Side-chain swaps in a minibinder against endoribonuclease YbeY

A phenylalanine on one strand of endoribonuclease YbeY from Planctomycetota marks the site studied here, which also took in neighbouring strands, helices and loops bearing both hydrophobic and charged side chains. The binder was a helical miniprotein of 71 residues. All structures and binding effects below were computed rather than measured, and may be mistaken.

Target sequence: MAPVVDVRLDAPVKRLEAERAWVQEHLAACLVHVAGRVARVTVEIIDDHRMSALHERFSNVPGTTDVLTFPASGPGEPVEVDIAVCVDEAARQSRARAHELRHELLLYALHGVLHCTGFDDRTPDDHARMHAEEDRILQAIGLGAVYAREERS

Starting binder sequence: MIEDMSASELLELGREILRSGSSTSSDARRRMARILFRLVLRAEEDEGPEDLRDYIEEMFEYLRENGVVII

Backbone model:
């Protein structure tokens, strides 16, 4: 069965319908290449204000961040997850990496999904493994060149 | 859909799960996690039910007891 993929816009960012639709389509494409079973992914695109509040509430860390991941599934179950992604952080990073806002938003959403499939990014080795899996999947859906520019290789 | 419900509707659903004591049901846990995400989004706006914060903490504890960790 195909997973349910639902990308939503928070009220302050309702203008971003084109980005929402693009990310929803491409996240669904990414999920074809994710290891294991995925049943549901819901993504909420939010701004710095909202993300700072969530980040402090859930992590006791002040300030914004790029993604927060709210797993609903447990070990051995098909993945069900809610993911908050910060559009303001994506805008800052897309400028620094010379790619578009929608590309950064997709990366954050994929990152959240991968956390639910056994990947972590707490250590440098874990970070490298997650980054490699993100790259593999993004290459598989035709976006490898876009994300390769971050490495400046 | 849970994603379209009001804060009051979400609260009532979460309270039903808490009252039932079905803390080990995977369906109940998945529903609670989905409810809590939406409630927290609602709570970061200006208004919500007066006791919303207390219920959010209880729902968090329910999820922690059932092995769910926010990342």
């Amino acid at each position: 069965m195909a997973p349910v993929v639902d990308v939503r816009l928070d009220a302050p960012v309702k203008r971003l319908e084109a980005e929402r639709a693009w990310v929803q389509e491409h996240l669904a494409a990414c999920l074809v290449h994710v290891a294991g079973r995925v049943a549901r992914v819901t993504v909420e695109i939010i701004d710095d204000h909202r993300m700072s509040a969530l980040h402090e509430r859930f992590s006791n860390v002040p300030g914004t961040t790029d993604v927060l991941t709210f797993p609903a599934s447990g070990p051995g179950e098909p993945v069900e997850v809610d993911i908050a992604v910060c559009v303001d952080e994506a805008a800052r990073q897309s400028r620094a990496r010379a790619h578009e806002l929608r590309h950064e938003l997709l990366l954050y959403a994929l990152h959240g999904v991968l956390h639910c499939t056994g990947f972590d990014d707490r250590t440098p080795d874990d970070h490298a493994r997650m980054h490699a899996e993100e790259d593999r999947i993004l290459q598989a859906i035709g976006l490898g060149a876009v994300y390769a520019r971050e490495e400046r290789s | 859909m849970i994603e379209d419900m009001s804060a009051s509707e979400l609260l009532e659903l979460g309270r039903e799960i808490l009252r039932s004591g079905s803390s080990t049901s995977s369906d109940a846990r998945r529903r609670m996690a989905r409810i809590l995400f939406r409630l927290v989004l609602r709570a970061e706006e200006d208004e919500g039910p007066e006791d919303l914060r207390d219920y959010i903490e209880e729902m968090f504890e329910y999820l922690r007891e059932n092995g769910v960790v926010i990342i």

Each step applied one or more swaps to the running best and was compared with it. Swaps always refer to binder residues.

Step 1. Ala43Ser, in the second helix, was predicted to improve binding. The alanine had made no steady contact with the target, and the serine only grazed target Arg50. Elsewhere, binder Arg42 came close to the like-charged target Arg8, and binder Phe37 stopped packing against target Glu44. A small polar group may suit the vicinity of an arginine, but these contacts did not account for the gain. Ala43Ser was carried forward.

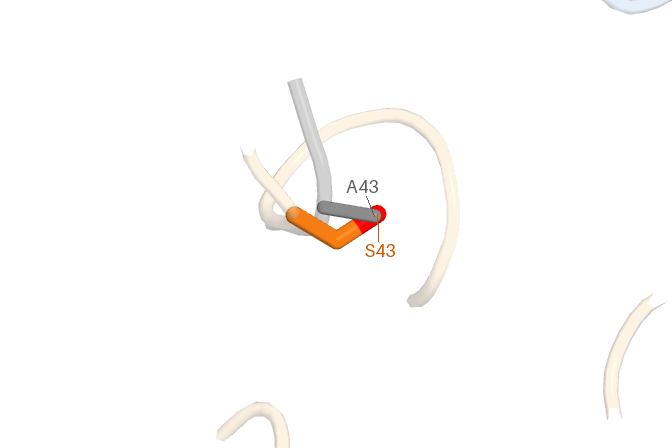
Ala43Ser, with the old side chain in gray and the new one in orange; target residues, blue in these close-ups, are too distant to be drawn here. Each close-up shows one of several predicted models, with close polar atoms joined by dashes; a bond that most other predictions lack is treated as absent in the text.

Step 2. With Leu11Glu and Glu44Ala together, predicted affinity decreased. Position 11, in the first helix, had no steady target contact in either form. Binder Glu44, in the second helix, had formed a salt bridge with target Arg50; the alanine merely packed against that arginine, and binder Glu45 took over the bridge. The cost could have arisen there or from putting a charge in place of a leucine that may support the fold. Neither swap was kept.

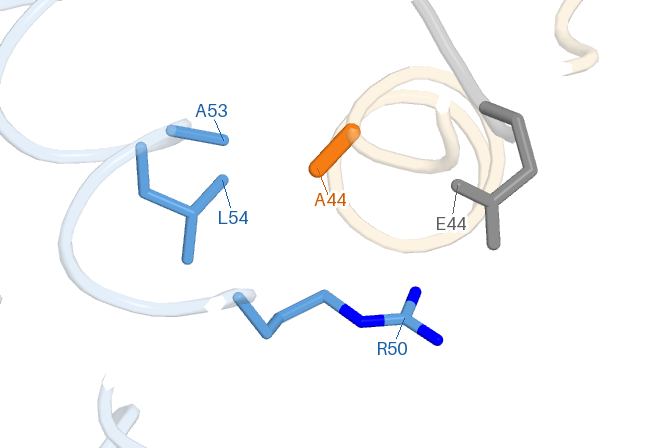
Glu44Ala near target Arg50, Ala53 and Leu54, with the old binder overlaid on the new pose.

Step 3. Ser26Pro left predicted binding essentially unchanged. Serine and proline alike only brushed target Glu77. The position lies near the start of the second helix, where proline is often tolerated because the first turn does not need its backbone NH groups for helical hydrogen bonds. The running best was retained.

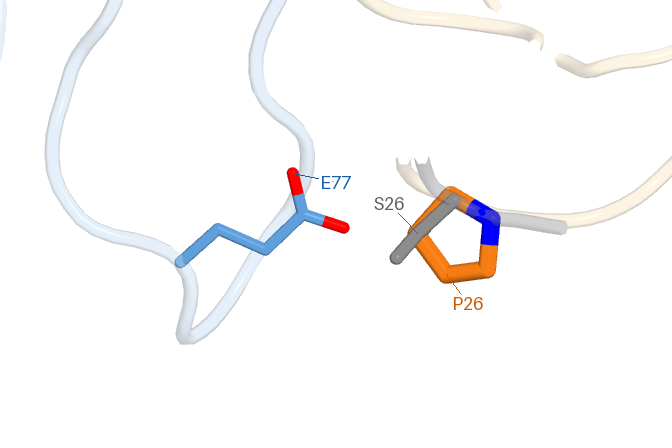
Ser26Pro beside target Glu77.

Step 4. The predicted effect of Glu44Ala alone was negative. The salt bridge to target Arg50 gave way to faint contact with target Arg50, Ala53 and Leu54. Binder Glu45 again paired with the arginine, while binder Arg30 and Val40 lost their packing against target Ser73 and Arg57, respectively. The glutamate at 44 apparently offered something, perhaps added negative charge near Arg50, that its neighbour could not replace. This swap was thus unfavourable even without Leu11Glu, and it was discarded.

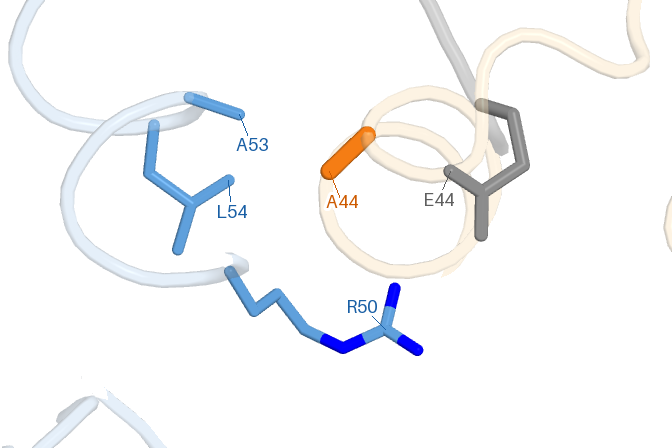
Glu44Ala with target Arg50, Ala53 and Leu54, the old binder being laid onto the new pose.

Step 5. Arg29Asn with Asp51Glu made no appreciable difference to predicted affinity. Binder Arg29, in the second helix, had hydrogen-bonded to the backbone of target Ala72 and formed a salt bridge with target Glu77; the asparagine did neither. Position 51, in the third helix, stayed clear of the target. Binder Arg30 gave up its bridges to target Glu77 and Glu80 but gained packing on target Pro71 and a hydrogen bond to the backbone of target Ser73, which may have offset the losses. The pair was not adopted.

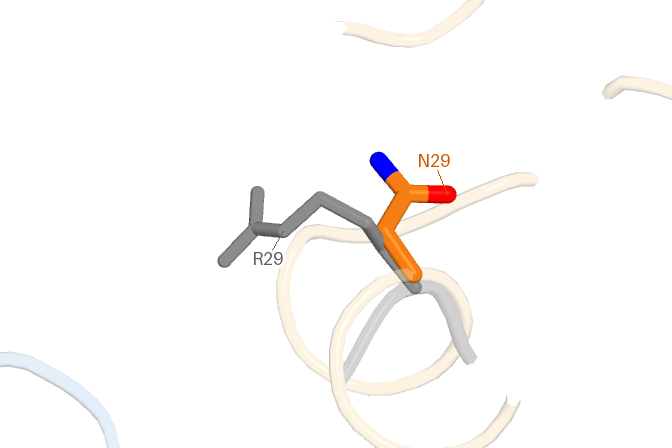
Arg29Asn, with the old binder overlaid on the new pose and no target residue near enough to be drawn.

Step 6. Arg38Phe and Ile71Val together were predicted to impair binding. Binder Arg38, in the second helix, had formed a salt bridge with target Glu44, despite lying near target Arg8. The phenylalanine made only glancing contact with target Thr42, Glu44 and Asp82. At the C-terminus, the valine preserved the backbone hydrogen bond to target Thr69 and packed against target Thr69 and His115. The lost charge pair was the likelier cause, although this step could not separate the swaps. Both were dropped.

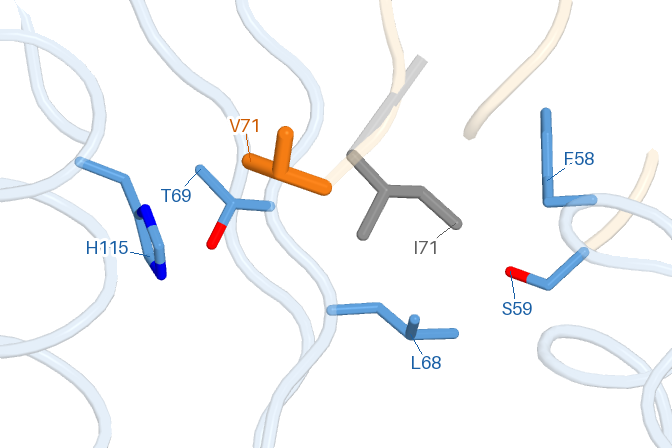
Ile71Val among target Phe58, Ser59, Leu68, Thr69 and His115.

Step 7. For Glu45Asp, in the second helix, the predicted effect was neutral. The glutamate had just reached target Arg57, whereas the shorter aspartate formed a salt bridge with target Arg50. Binder Glu44 lost its own bridge to Arg50, and binder Phe60 its packing on target Arg57. Since this exchange of partners was tolerated, the penalty for Glu44Ala probably reflected more than the loss of one particular bridge. The running best stood.

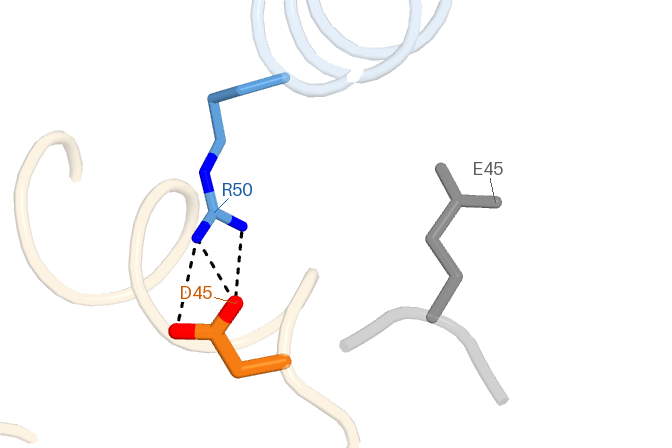
Glu45Asp next to target Arg50, with the old binder superimposed on the new pose.

Step 8. Predicted affinity decreased sharply with Arg30Pro. The arginine, in the second helix, had packed against target Ala72, Ser73 and Glu80 and formed salt bridges with target Glu77 and Glu80. The proline kept only the contact with Ala72. Binder Arg29 also lost its hold on target Ala72 and Glu77, and binder Glu3 its backbone hydrogen bond to target Arg8; new contacts from binder Arg34 and Phe37 did not compensate. Proline probably both removed a long side chain that reached the target loop and distorted the helix, being further into it than position 26. The swap was rejected.

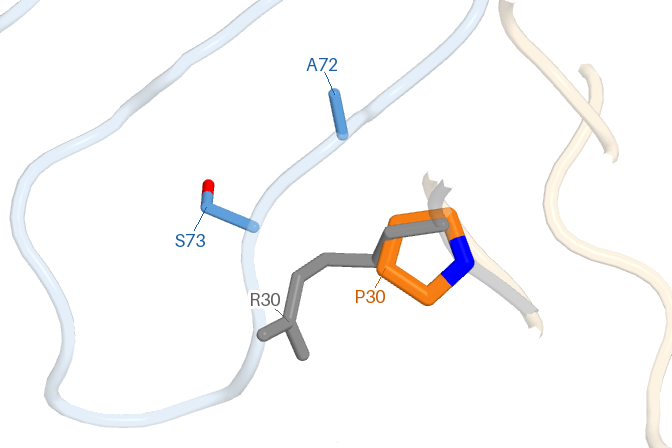
Arg30Pro facing target Ala72 and Ser73, with the old binder laid onto the new pose.

Step 9. The Ile71Leu variant was predicted to bind about as well as the running best. The leucine retained the backbone hydrogen bond to target Thr69 and packed against target Thr69, Pro71 and His115. A bond between backbones depends little on side-chain branching, which may explain the tolerance. Isoleucine was retained.

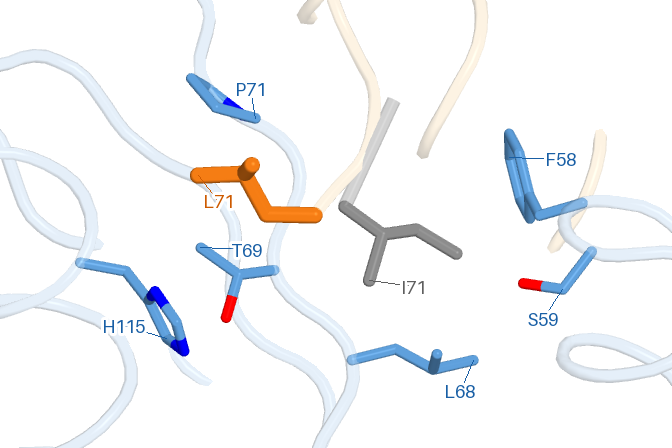
Ile71Leu with target Phe58, Ser59, Leu68, Thr69, Pro71 and His115.

Step 10. Glu3Ile, in the N-terminal loop, had a negative predicted effect. The glutamate had packed against target Arg8 and made a backbone hydrogen bond with it, while lying near the like-charged target Asp82. The isoleucine kept only the packing, and binder Asp4 lost its salt bridge to Arg8 as well. An acidic tail appeared to suit this arginine, enough to outweigh any repulsion from Asp82. The swap was not kept.

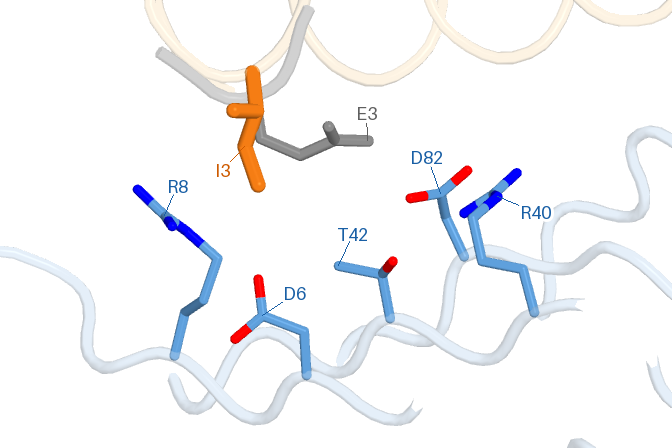
Glu3Ile near target Asp6, Arg8, Arg40, Thr42 and Asp82.

Step 11. Ala33Ser was predicted to bind worse. Both residues packed against target Ala72 from the second helix, and the only other change was that binder Arg42 moved away from target Arg8, so the contacts offered little explanation. Serine is slightly larger, more polar and less favourable to helices than alanine, and any of these might matter at a close contact. Alanine stayed.

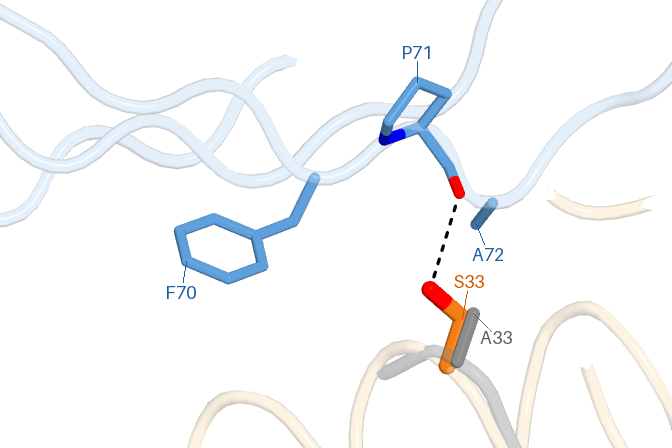
Ala33Ser opposite target Phe70, Pro71 and Ala72.

Step 12. Val68Trp, in the C-terminal loop, had a negligible effect on predicted binding. The valine had made marginal contact with target Pro71, and the tryptophan hydrogen-bonded to that residue's backbone. The added bond may have been offset by the cost of fixing a bulky side chain on a flexible tail. The running best was unchanged.

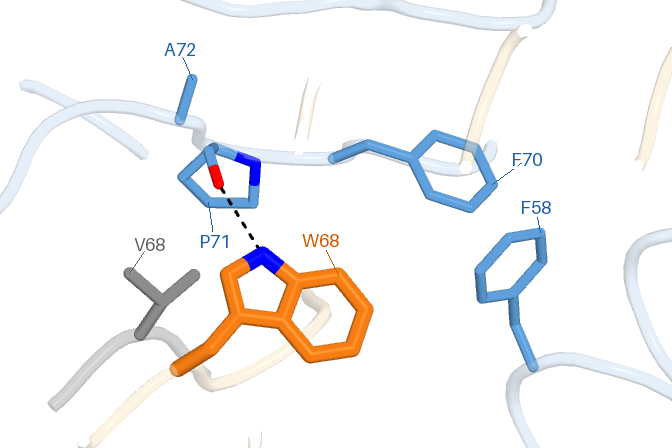
Val68Trp alongside target Phe58, Phe70, Pro71 and Ala72.

Step 13. When Arg19Glu and Val68Pro were combined, predicted affinity increased. Position 19, in the first helix, had no steady target contact before or after, and the proline lost even the valine's slight touch on target Pro71. The gains came elsewhere: binder Arg30 packed against target Pro71 and hydrogen-bonded to the backbone of target Ser73, and binder Arg34 packed against target Ala72. Binder Arg29 and Arg30 both released target Glu77, and Arg29 lost its bond to target Ala72. The benefit was presumably indirect, perhaps through altered charge or a stiffer tail, and could not be assigned to either swap. Both were carried forward.

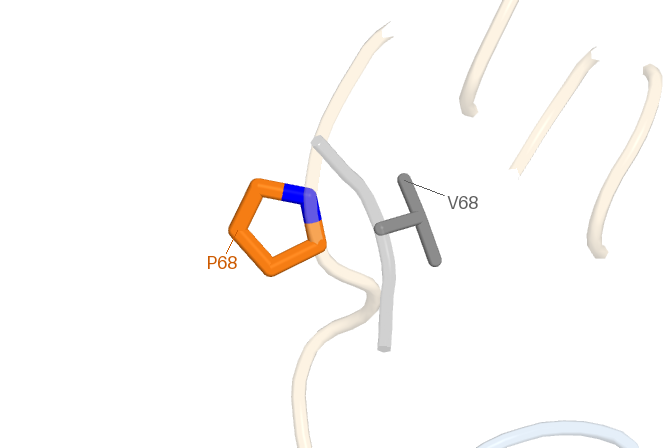
Val68Pro, with the old binder overlaid on the new pose and no target residue close enough to appear.

Step 14. Asp51Glu and Tyr55Asp left predicted affinity about where it was. Both positions lie in the third helix, and neither contacted the target steadily before or after, which plausibly explained their tolerance. The pair was set aside.

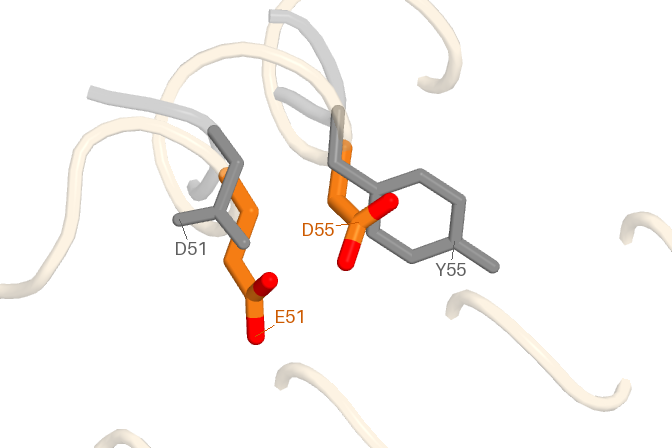
Asp51Glu and Tyr55Asp, with no target residue within drawing range.

Step 15. Ala33Val was predicted to impair binding. In the running best, the alanine lightly touched target Phe58 and Phe70. The valine packed against Phe70 and binder Glu3 gained a hydrogen bond to target Thr42, but binder Arg30 lost its packing on target Pro71. Polar serine and nonpolar valine had now both done worse, suggesting that the position needed alanine's small size or its preference for helices. The swap was discarded.

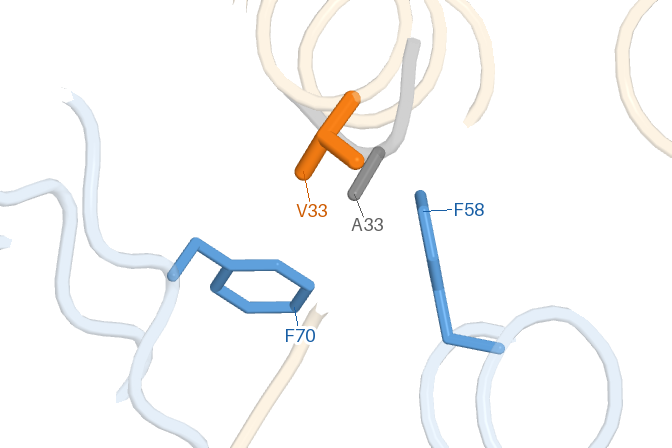
Ala33Val against target Phe58 and Phe70.

Step 16. With Arg38Phe alone, predicted affinity decreased. In the running best, the arginine formed salt bridges with target Glu44 and Asp82. The phenylalanine packed against both but could not pair with their charges, and binder Arg30 and Arg34 lost packing on target Pro71 and Ala72, respectively. Covering carboxylates with a nonpolar ring was probably costly, which would also fit step 6. Arginine was retained.

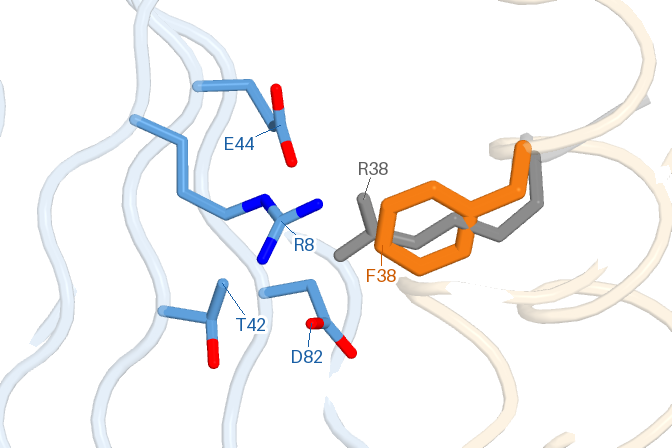
Arg38Phe among target Arg8, Thr42, Glu44 and Asp82.

Step 17. The predicted effect of Glu45Gly was negligible. The glutamate had only skimmed target Ala11, and the glycine had no steady target contact. Together with the tolerated aspartate, this suggested that the side chain at 45 contributed little. The running best stood.

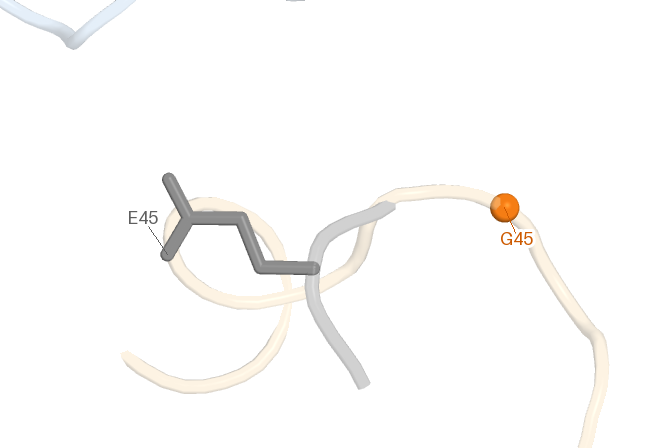
Glu45Gly, with the old binder laid onto the new pose and no target residue near enough to be shown.

Step 18. The variant carrying Leu41Glu and Phe60Asp was predicted to bind far worse. Binder Leu41, in the second helix, had packed against target Glu44 and Arg50 and made a backbone hydrogen bond with Arg50. Binder Phe60, in the third helix, had packed against target Arg57 and Phe58. The variant could not be placed reliably on the target, so no new contacts could be read. Replacing hydrophobic side chains with acids probably undermined the interface, the fold or both, although the share of each swap was unknown. Neither was kept.

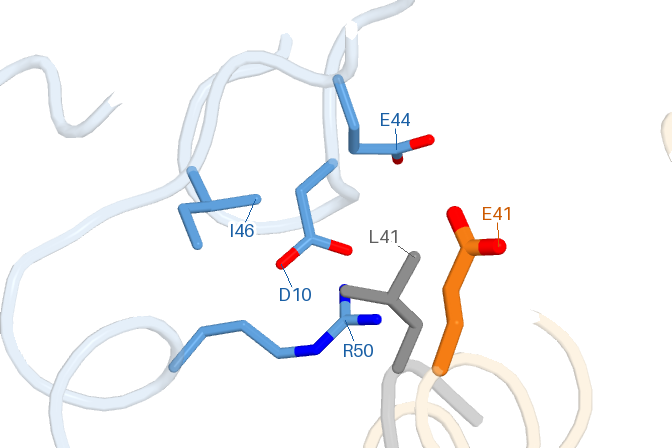
Leu41Glu near target Asp10, Glu44, Ile46 and Arg50.

The best design overall was that of step 13, carrying Arg19Glu, Ala43Ser and Val68Pro. It was predicted to bind far better than the starting design, and its interface was modelled with confidence.

Final binder sequence: MIEDMSASELLELGREILESGSSTSSDARRRMARILFRLVLRSEEDEGPEDLRDYIEEMFEYLRENGPVII

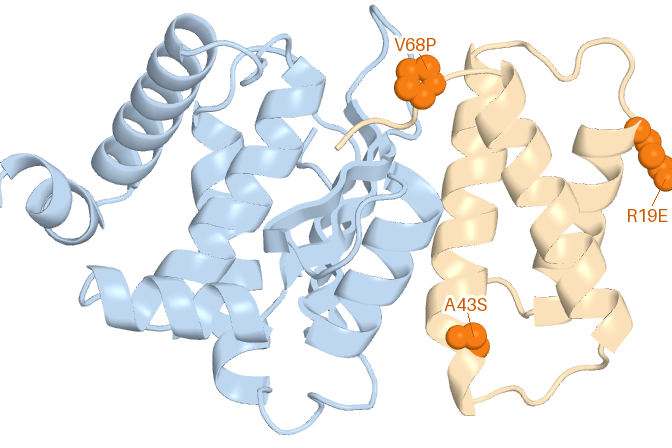
The whole final complex, with the target in pale blue, the binder in pale orange and the side chains that differ from the start as orange spheres.

For this target, the predictions favoured a hydrophobic centre bordered by matched charges. Binder Phe37 packed against target Glu44, Leu54, Phe70, Asp82 and Ala84. Binder Leu36, Phe60 and Leu63 gathered around target Phe58, while binder Val40 and Leu41 packed against target Leu54 and Arg50, respectively, and made backbone hydrogen bonds with Arg50. None of these was swapped alone, so their roles were inferred mainly from contacts.

Around that centre, the predictions favoured arginine at binder position 38 for target Glu44 and Asp82, supported by binder Arg34, and arginine at 30 along the target loop from Pro71 to Ser73. Acidic residues at binder positions 3 and 4 matched target Arg40 and Arg8, and binder Glu57 paired with target Arg57. Alanine was preferred at binder position 33 and glutamate at 44, although the latter had no steady contact in the final model. The predictions argued against proline at 30, serine or valine at 33, nonpolar replacements at 3, 38 or 44, and acids at 41 and 60 together. The retained swaps all lay outside the main contacts, so the predicted gains came from adjusting the periphery while keeping the central side chains in place.